The target is a DUF4268 domain-containing protein from Bacteroidota.

Target sequence: MYGKAEAAQLRQAFWTTFGQYMAPVPSAEGETINWINYRTGLKHVQLRMRTEGRRATIGLELVHPDADIRALHFEQLQALSNMLPPVPGQSWDWQPDAEENGQPMSRVQQQLDGVSPLNREDWPALISFFKPRLLALDEFWSQARYPLEDLM

Starting minibinder sequence: MTEAERRANATAGRQQARFGLKLAAIMRKKGRNLPEYRRIARQYFLRGASLAEGPDRERYLELAEEVA

Modelled complex:
Amino acid sequence: MYGKAEAAQLRQAFWTTFGQYMAPVPSAEGETINWINYRTGLKHVQLRMRTEGRRATIGLELVHPDADIRALHFEQLQALSNMLPPVPGQSWDWQPDAEENGQPMSRVQQQLDGVSPLNREDWPALISFFKPRLLALDEFWSQARYPLEDLM
Amino acid sequence: MTEAERRANATAGRQQARFGLKLAAIMRKKGRNLPEYRRIARQYFLRGASLAEGPDRERYLELAEEVA
């Protein structure tokens, strides 16, 4: 069992390692981007990769503070769901009403259970989970952003 | 343009106009002082009009003017 400082260092080491694996990979638009600090270009739309306990998640999150506007944004995004590439073995989970650390949101995500960055033996599984899904979300956003950017 | 493409455009245009109407309803519920949302609702109607033909196109253009 790791202490708080050791756990924080190990989580940081994981994200540094994942960032290095992703660094040579161009975005769907052919750009060099910061995959760890992904920028959607829309204030209330964010791409997040998260780990907590023995769970990893990745998704696009809609975080407008007004629940009615956020619901409309979710409907708009979901109307473009055919642009979101499938990842074998798992369906994208479209959640109109979700929460992260007390922040209400809507999101489309996938989840992997039974993994932690605090277990180095899990790192290959975490990387294999995040990379193809991150690329799928980026490909989706490269197409979906254009019809949405003047609408959100 | 094929008939299938024309039909798909009409469907997409109706969907855009429905989003504009939903946003307009939210603006009424929240009050009228949301200039950025008026602009966005207008864009929904203009996008709908660009995909539509005939009376639907005319109606969507009218909605764009009304929300401005």

All the structures and binding effects here were predicted from modelled interfaces, and none was measured.

The first mutant was L23R, in the binder's first helix, where Leu23 rested against the target's Leu72. It was predicted to bind far more loosely than the starting sequence, which remained the working design. No reliable bound arrangement emerged, but a charged side chain was probably a poor partner for that nonpolar spot.

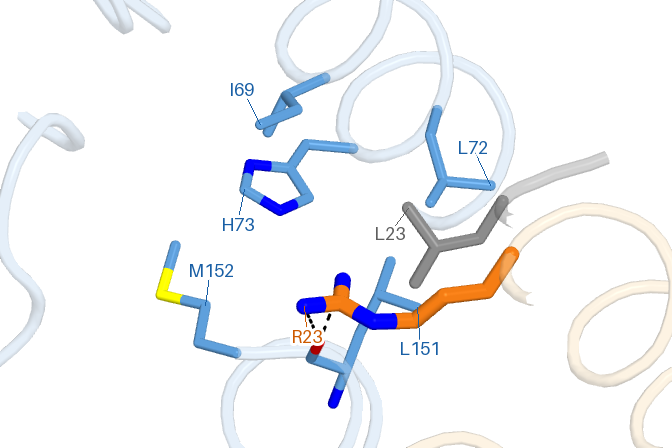
L23R is shown with the old side chain in gray, the new one in orange, and target residues Ile69, Leu72, His73, Leu151 and Met152 in blue. Throughout, dashed lines are the polar contacts of just the one model drawn; the discussion ignores those that don't recur across predictions.

L23P replaced the same leucine beside target Leu72. It made for a worse binder in the prediction and was dropped. The mutant could not be placed with confidence. Proline lacks the backbone NH that a helix uses for hydrogen bonding, so it may have distorted the first helix.

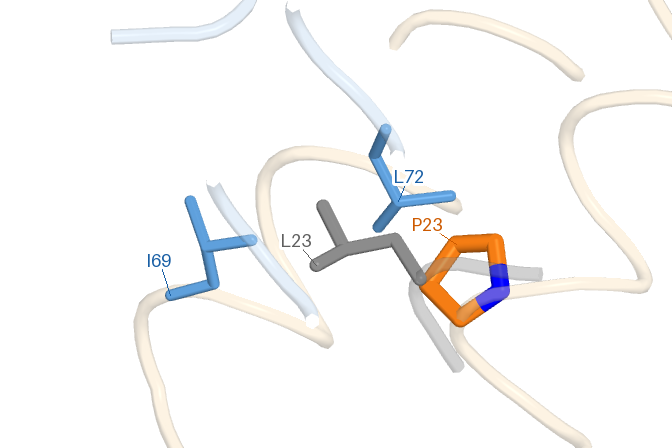
L23P is shown with target residues Ile69 and Leu72.

I26R changed a first-helix isoleucine that touched target Asp68, Ile69 and Leu72. Introducing it decreased the predicted affinity, so Ile26 stayed. The new contacts were uncertain. Arginine could in principle pair with Asp68, but that apparently did not make up for losing a compact hydrophobic group against the other two residues.

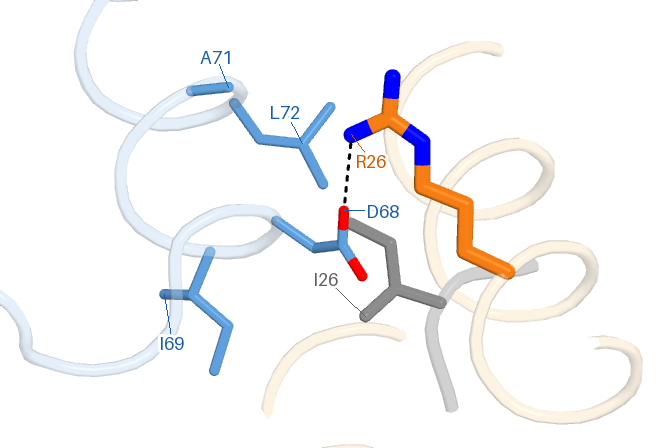
I26R is shown with target residues Asp68, Ile69, Ala71 and Leu72.

Y44N was in the second helix, where Tyr44 hydrogen-bonded to target Gln76 and lay against both Gln76 and Leu151. The prediction flagged it as looser than the working design, and it was set aside. There was no dependable structure to inspect. Asparagine can form hydrogen bonds, but it probably lacked the ring's reach and packing surface.

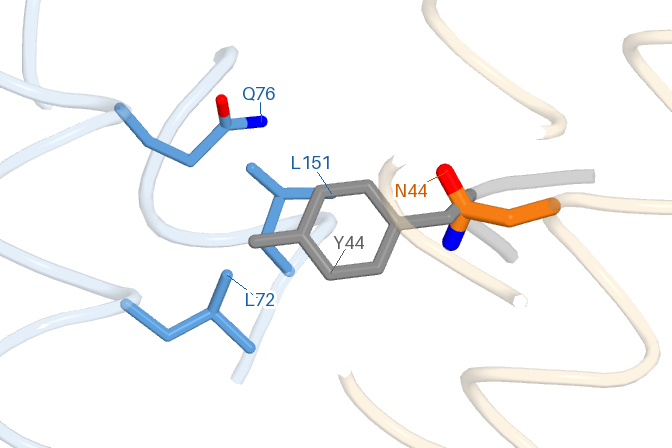
Y44N is shown with target residues Leu72, Gln76 and Leu151.

L23V/K30R changed the leucine next to target Leu72 together with a first-helix lysine that formed salt bridges to target Asp66 and Asp68. The pair made for a worse predicted binder and was not kept. Its binding geometry was unresolved. Valine is shorter than leucine and less comfortable in helices, while arginine keeps the charge but changes its shape, so either could have been responsible.

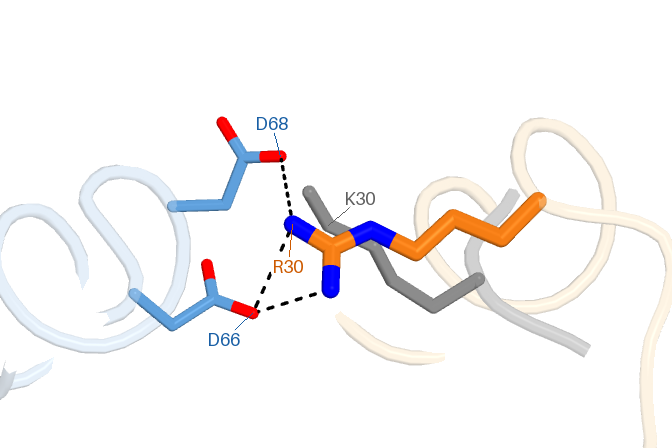
K30R is shown with target residues Asp66 and Asp68.

Q15R/F19R put two arginines in the first helix. Gln15 had only grazed target Ala79, whereas Phe19 covered target Leu72, Glu75, Gln76 and Ala79. Introducing the pair sharply decreased the computed affinity, and the working design stood. No convincing complex was found. Losing the broad phenylalanine contact seemed the likelier cause, although neither mutation was tried alone.

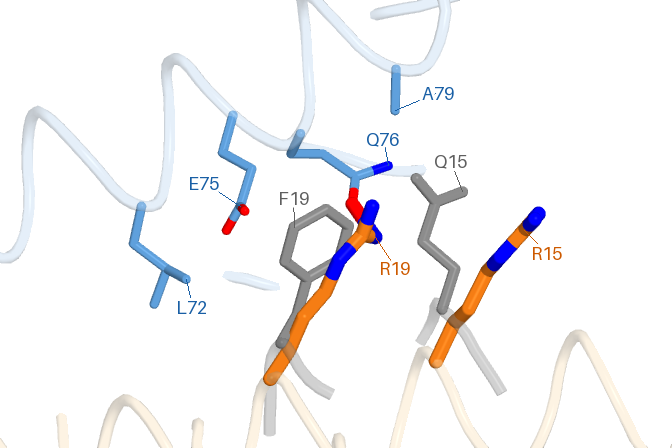
Q15R/F19R is shown with target residues Leu72, Glu75, Gln76 and Ala79.

K22Q/Y37N involved both helices. Lys22 in the first leaned on target Leu72 and formed a salt bridge with Glu75, while Tyr37 in the second hydrogen-bonded to target His64 and touched Ile69. This mutant was predicted to be much looser and was discarded. Its placement was uncertain. Glutamine cannot form the salt bridge and asparagine probably fell short of the histidine, but the two effects could not be separated.

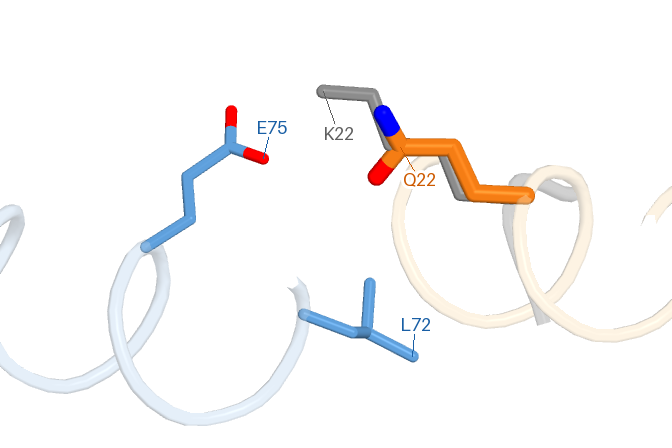
K22Q is shown with target residues Leu72 and Glu75.

Y44E replaced the tyrosine that contacted target Gln76 and Leu151. It made for a far worse binder in the modelling, so Tyr44 remained. The new contacts could not be trusted. Besides removing the ring, glutamate may have brought an unwelcome negative charge near the target's nonpolar Leu151 and acidic Asp150.

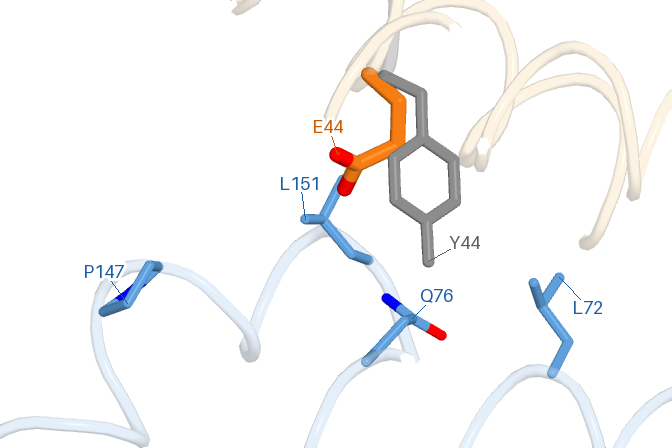
Y44E is laid onto the earlier design's pose, with target residues Leu72, Gln76, Pro147 and Leu151.

Q43W enlarged a second-helix glutamine that just brushed target Asp150 and Leu151. Introducing it lowered the expected affinity, and it was not carried forward. No clear binding mode emerged to explain this, though the indole may simply have been too bulky for that edge of the interface.

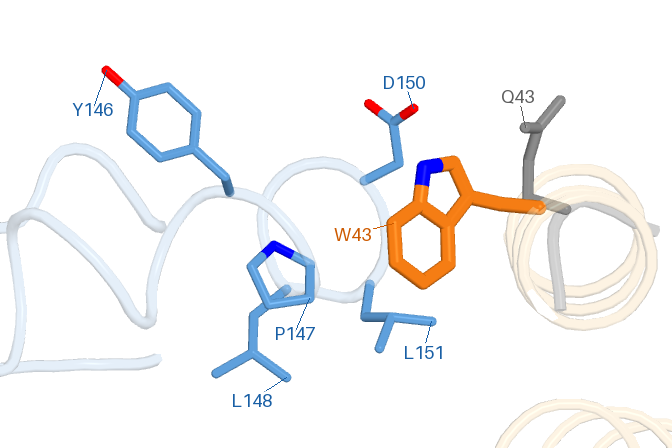
Q43W is shown with target residues Tyr146, Pro147, Leu148, Asp150 and Leu151.

Y44I put an aliphatic side chain where the tyrosine met target Gln76 and Leu151. It was flagged as looser in the prediction, leaving the working design unchanged. Its contacts were again uncertain. With polar, acidic and aliphatic replacements all losing ground, the position seemed to benefit from tyrosine's long, flat shape.

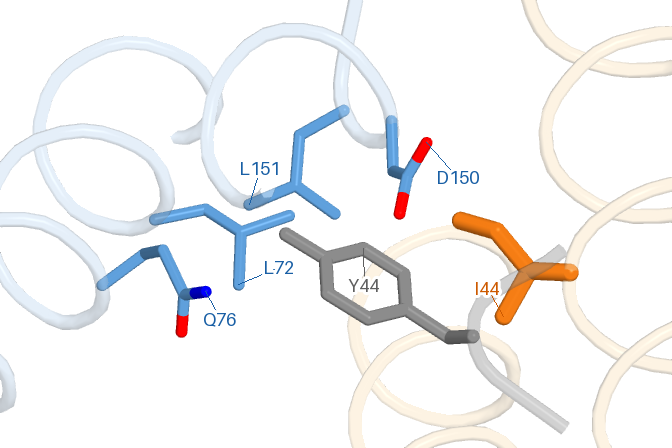
Y44I is shown with target residues Leu72, Gln76, Asp150 and Leu151.

R32W was in the loop between the binder's first two helices, where Arg32 had no consistent contact with the target. It made for a far better predicted binder and became the working design. Trp32 lay against target Asp66 and Ile69. The likely gain was that a large, rigid ring extended the packing around Ile69 without sacrificing an existing interface residue.

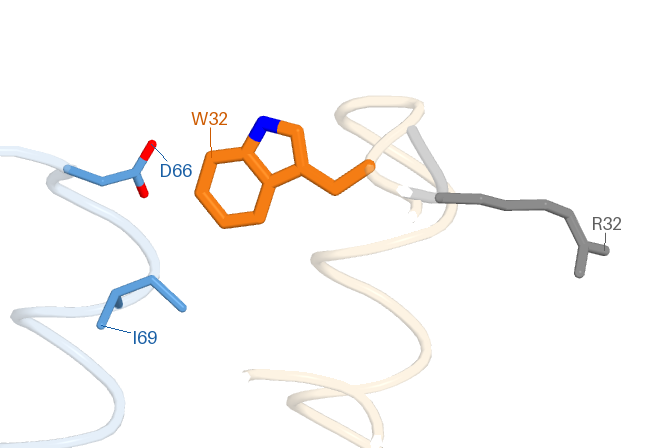
R32W is shown with target residues Asp66 and Ile69.

F19L/Y37S was made on that Trp32 background, in which Phe19 touched target Leu72, Glu75 and Gln76, and Tyr37 still engaged target His64 and Ile69. Introducing the pair greatly decreased the predicted affinity, so neither mutation was kept. The complex could not be modelled reliably. Serine was probably too short to stand in for tyrosine, but the leucine could also have contributed.

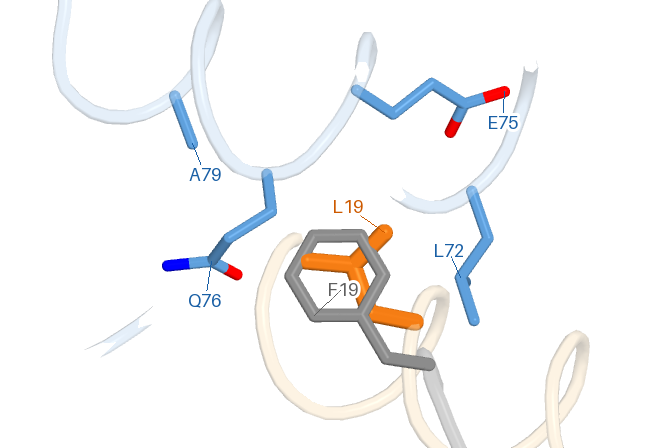
F19L is shown with target residues Leu72, Glu75, Gln76 and Ala79.

W32N exchanged the loop tryptophan on target Asp66 and Ile69 for a small polar residue. It was predicted to be looser than the working design, so Trp32 stayed. Like the original arginine, Asn32 made no lasting target contact. This suggested that the indole's own packing mattered, beyond any benefit from removing a positive charge.

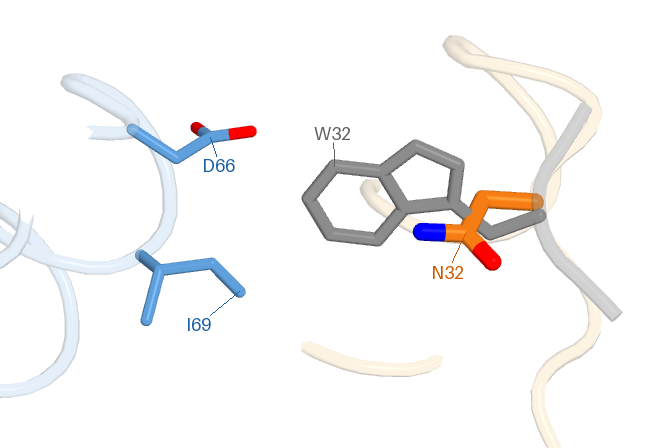
W32N is shown with target residues Asp66 and Ile69.

Y37H changed only the tyrosine that hydrogen-bonded to target His64 and touched Ile69. It made for a much worse binder by the computation and was dropped. His37 held neither contact, probably because its smaller ring could not reach as far. The result also made Tyr37 a plausible contributor to the losses in both double mutants that had replaced it.

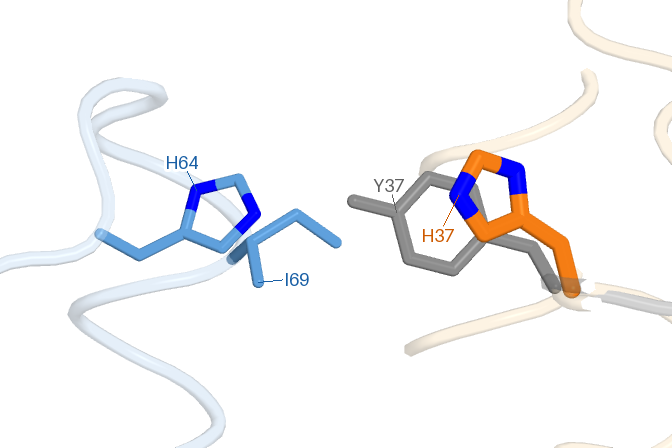
Y37H is shown with target residues His64 and Ile69.

F19I/Q43N replaced the phenylalanine on target Leu72, Glu75 and Gln76 and shortened the glutamine that skimmed target Asp150 and Leu151. Introducing the pair increased the predicted affinity, and both mutations joined R32W in the working design. Ile19 sat against target Gln76 and Leu151, while Asn43 had no persistent contact. Elsewhere, binder Arg47 gained a salt bridge to target Asp150, binder Leu23 eased away from target Leu72, and binder Tyr44 lost its hydrogen bond and packing with target Gln76. The smaller side chains may have let the binder settle toward Asp150 and Leu151, but neither mutation could take the credit alone.

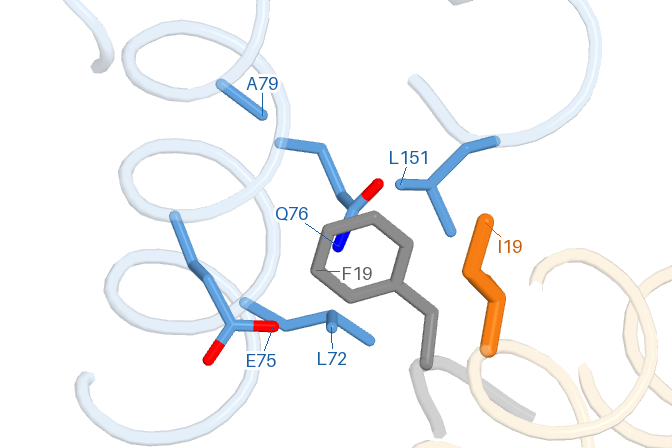
F19I is shown with target residues Leu72, Glu75, Gln76, Ala79 and Leu151.

T11E/I19F changed a first-helix threonine with no regular target contact and restored phenylalanine where Ile19 met target Gln76 and Leu151. The prediction flagged it as looser, and the working design stood. Glu11 found no stable partner, while Phe19 returned to target Leu72, Glu75 and Gln76. Binder Leu23 regained target Leu72, and binder Tyr44 and Asn43 hydrogen-bonded to target Gln76 and the Asp150 backbone, respectively. However, the binder's Arg47 lost its salt bridge. Ile19 therefore seemed to support the arrangement containing that bridge, although a penalty from Glu11 could not be excluded.

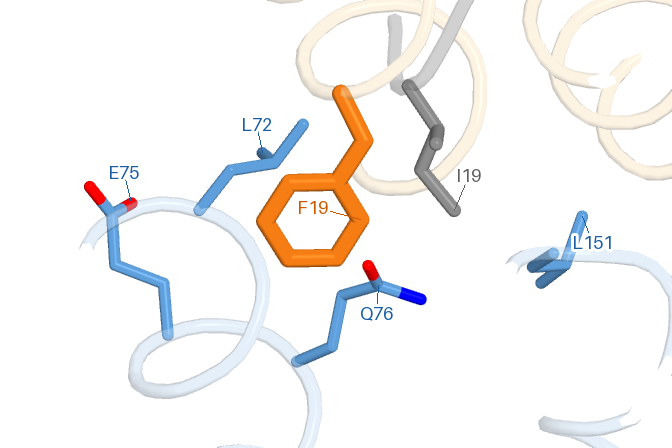
I19F is shown with target residues Leu72, Glu75, Gln76 and Leu151.

L23Y enlarged a leucine that by then made only glancing contact with target Ile69 and Leu72. It made for a far worse predicted binder and was rejected. Tyr23 did press against both residues, and binder Ile40 and Tyr44 picked up target Met152 and Gln76, respectively, but the bridge from binder Arg47 to target Asp150 disappeared. The ring may have wedged the interface into a less favorable fit despite the added contacts.

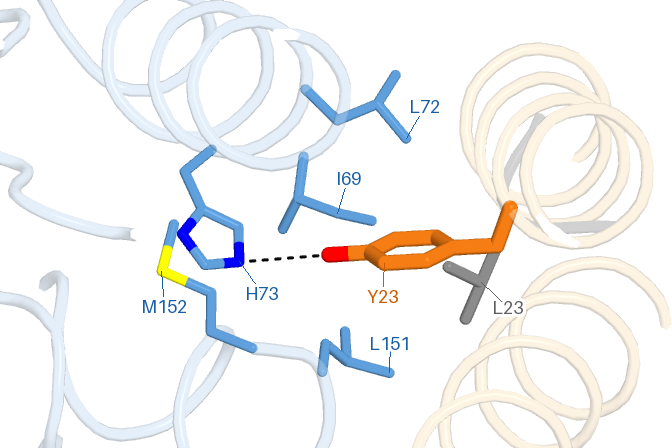
L23Y is shown with target residues Ile69, Leu72, His73, Leu151 and Met152.

I26Y put an aromatic ring where isoleucine met target Asp68, Ile69 and Leu72. Introducing it steeply decreased the modelled affinity, so Ile26 was retained. No trustworthy bound structure resulted. As with arginine at this position, the longer side chain probably did not fit a space suited to a compact hydrophobic one.

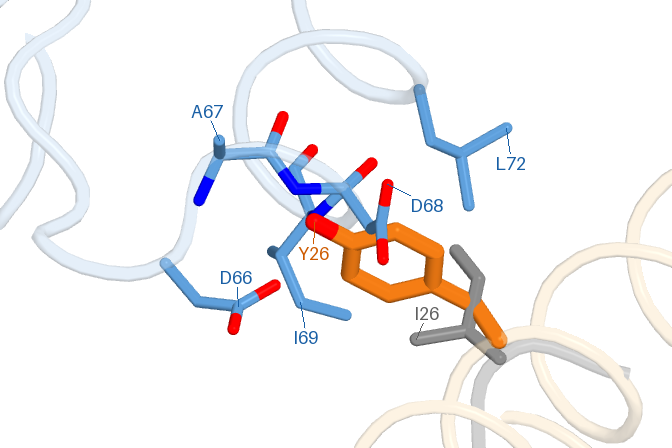
I26Y is laid onto the earlier design's pose, with target residues Asp66, Ala67, Asp68, Ile69 and Leu72.

The best design overall carried F19I/R32W/Q43N. It was predicted to bind far better than the starting minibinder, and its interface was modelled with confidence.

Final sequence: MTEAERRANATAGRQQARIGLKLAAIMRKKGWNLPEYRRIARNYFLRGASLAEGPDRERYLELAEEVA

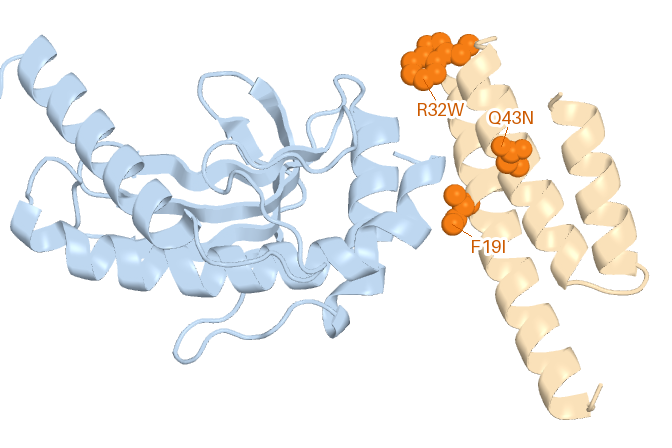
The whole final complex is shown with the target in pale blue, the binder in pale orange, and the side chains changed by F19I/R32W/Q43N as orange spheres.

Taken together, the predictions favored a binder that covered the target's nonpolar Ile69, Leu72 and Leu151 with well-fitted side chains. At one end, that meant a compact Ile26 against target Asp68, Ile69 and Leu72, a large aromatic Trp32 over target Asp66 and Ile69, and a Tyr37 long enough to hydrogen-bond to target His64. At the other, binder Ile19, Ile40 and Tyr44 gathered around target Leu151, with Ile19 favored in combination with the small Asn43. Tyrosine beat every replacement tried at position 44, although the final design did without its hydrogen bond.

Around that core, the favored design met the target's acidic residues with positive charges: binder Lys22 with Glu75, Lys29 with Asp68, Lys30 with Asp66 and Asp68, and Arg47 with Asp150. These pairings, like the role of Ile40, rested mainly on the modelled contacts, since none of those binder residues was mutated alone.

The predictions argued against putting arginine or tyrosine at binder positions 23 and 26, proline at 23 or tryptophan at 43. They also disfavored shrinking the aromatic residues at 32, 37 and 44, with an acid especially costly at 44. The clearest predicted gain came from giving an unused loop position a hydrophobic contact next to the existing interface.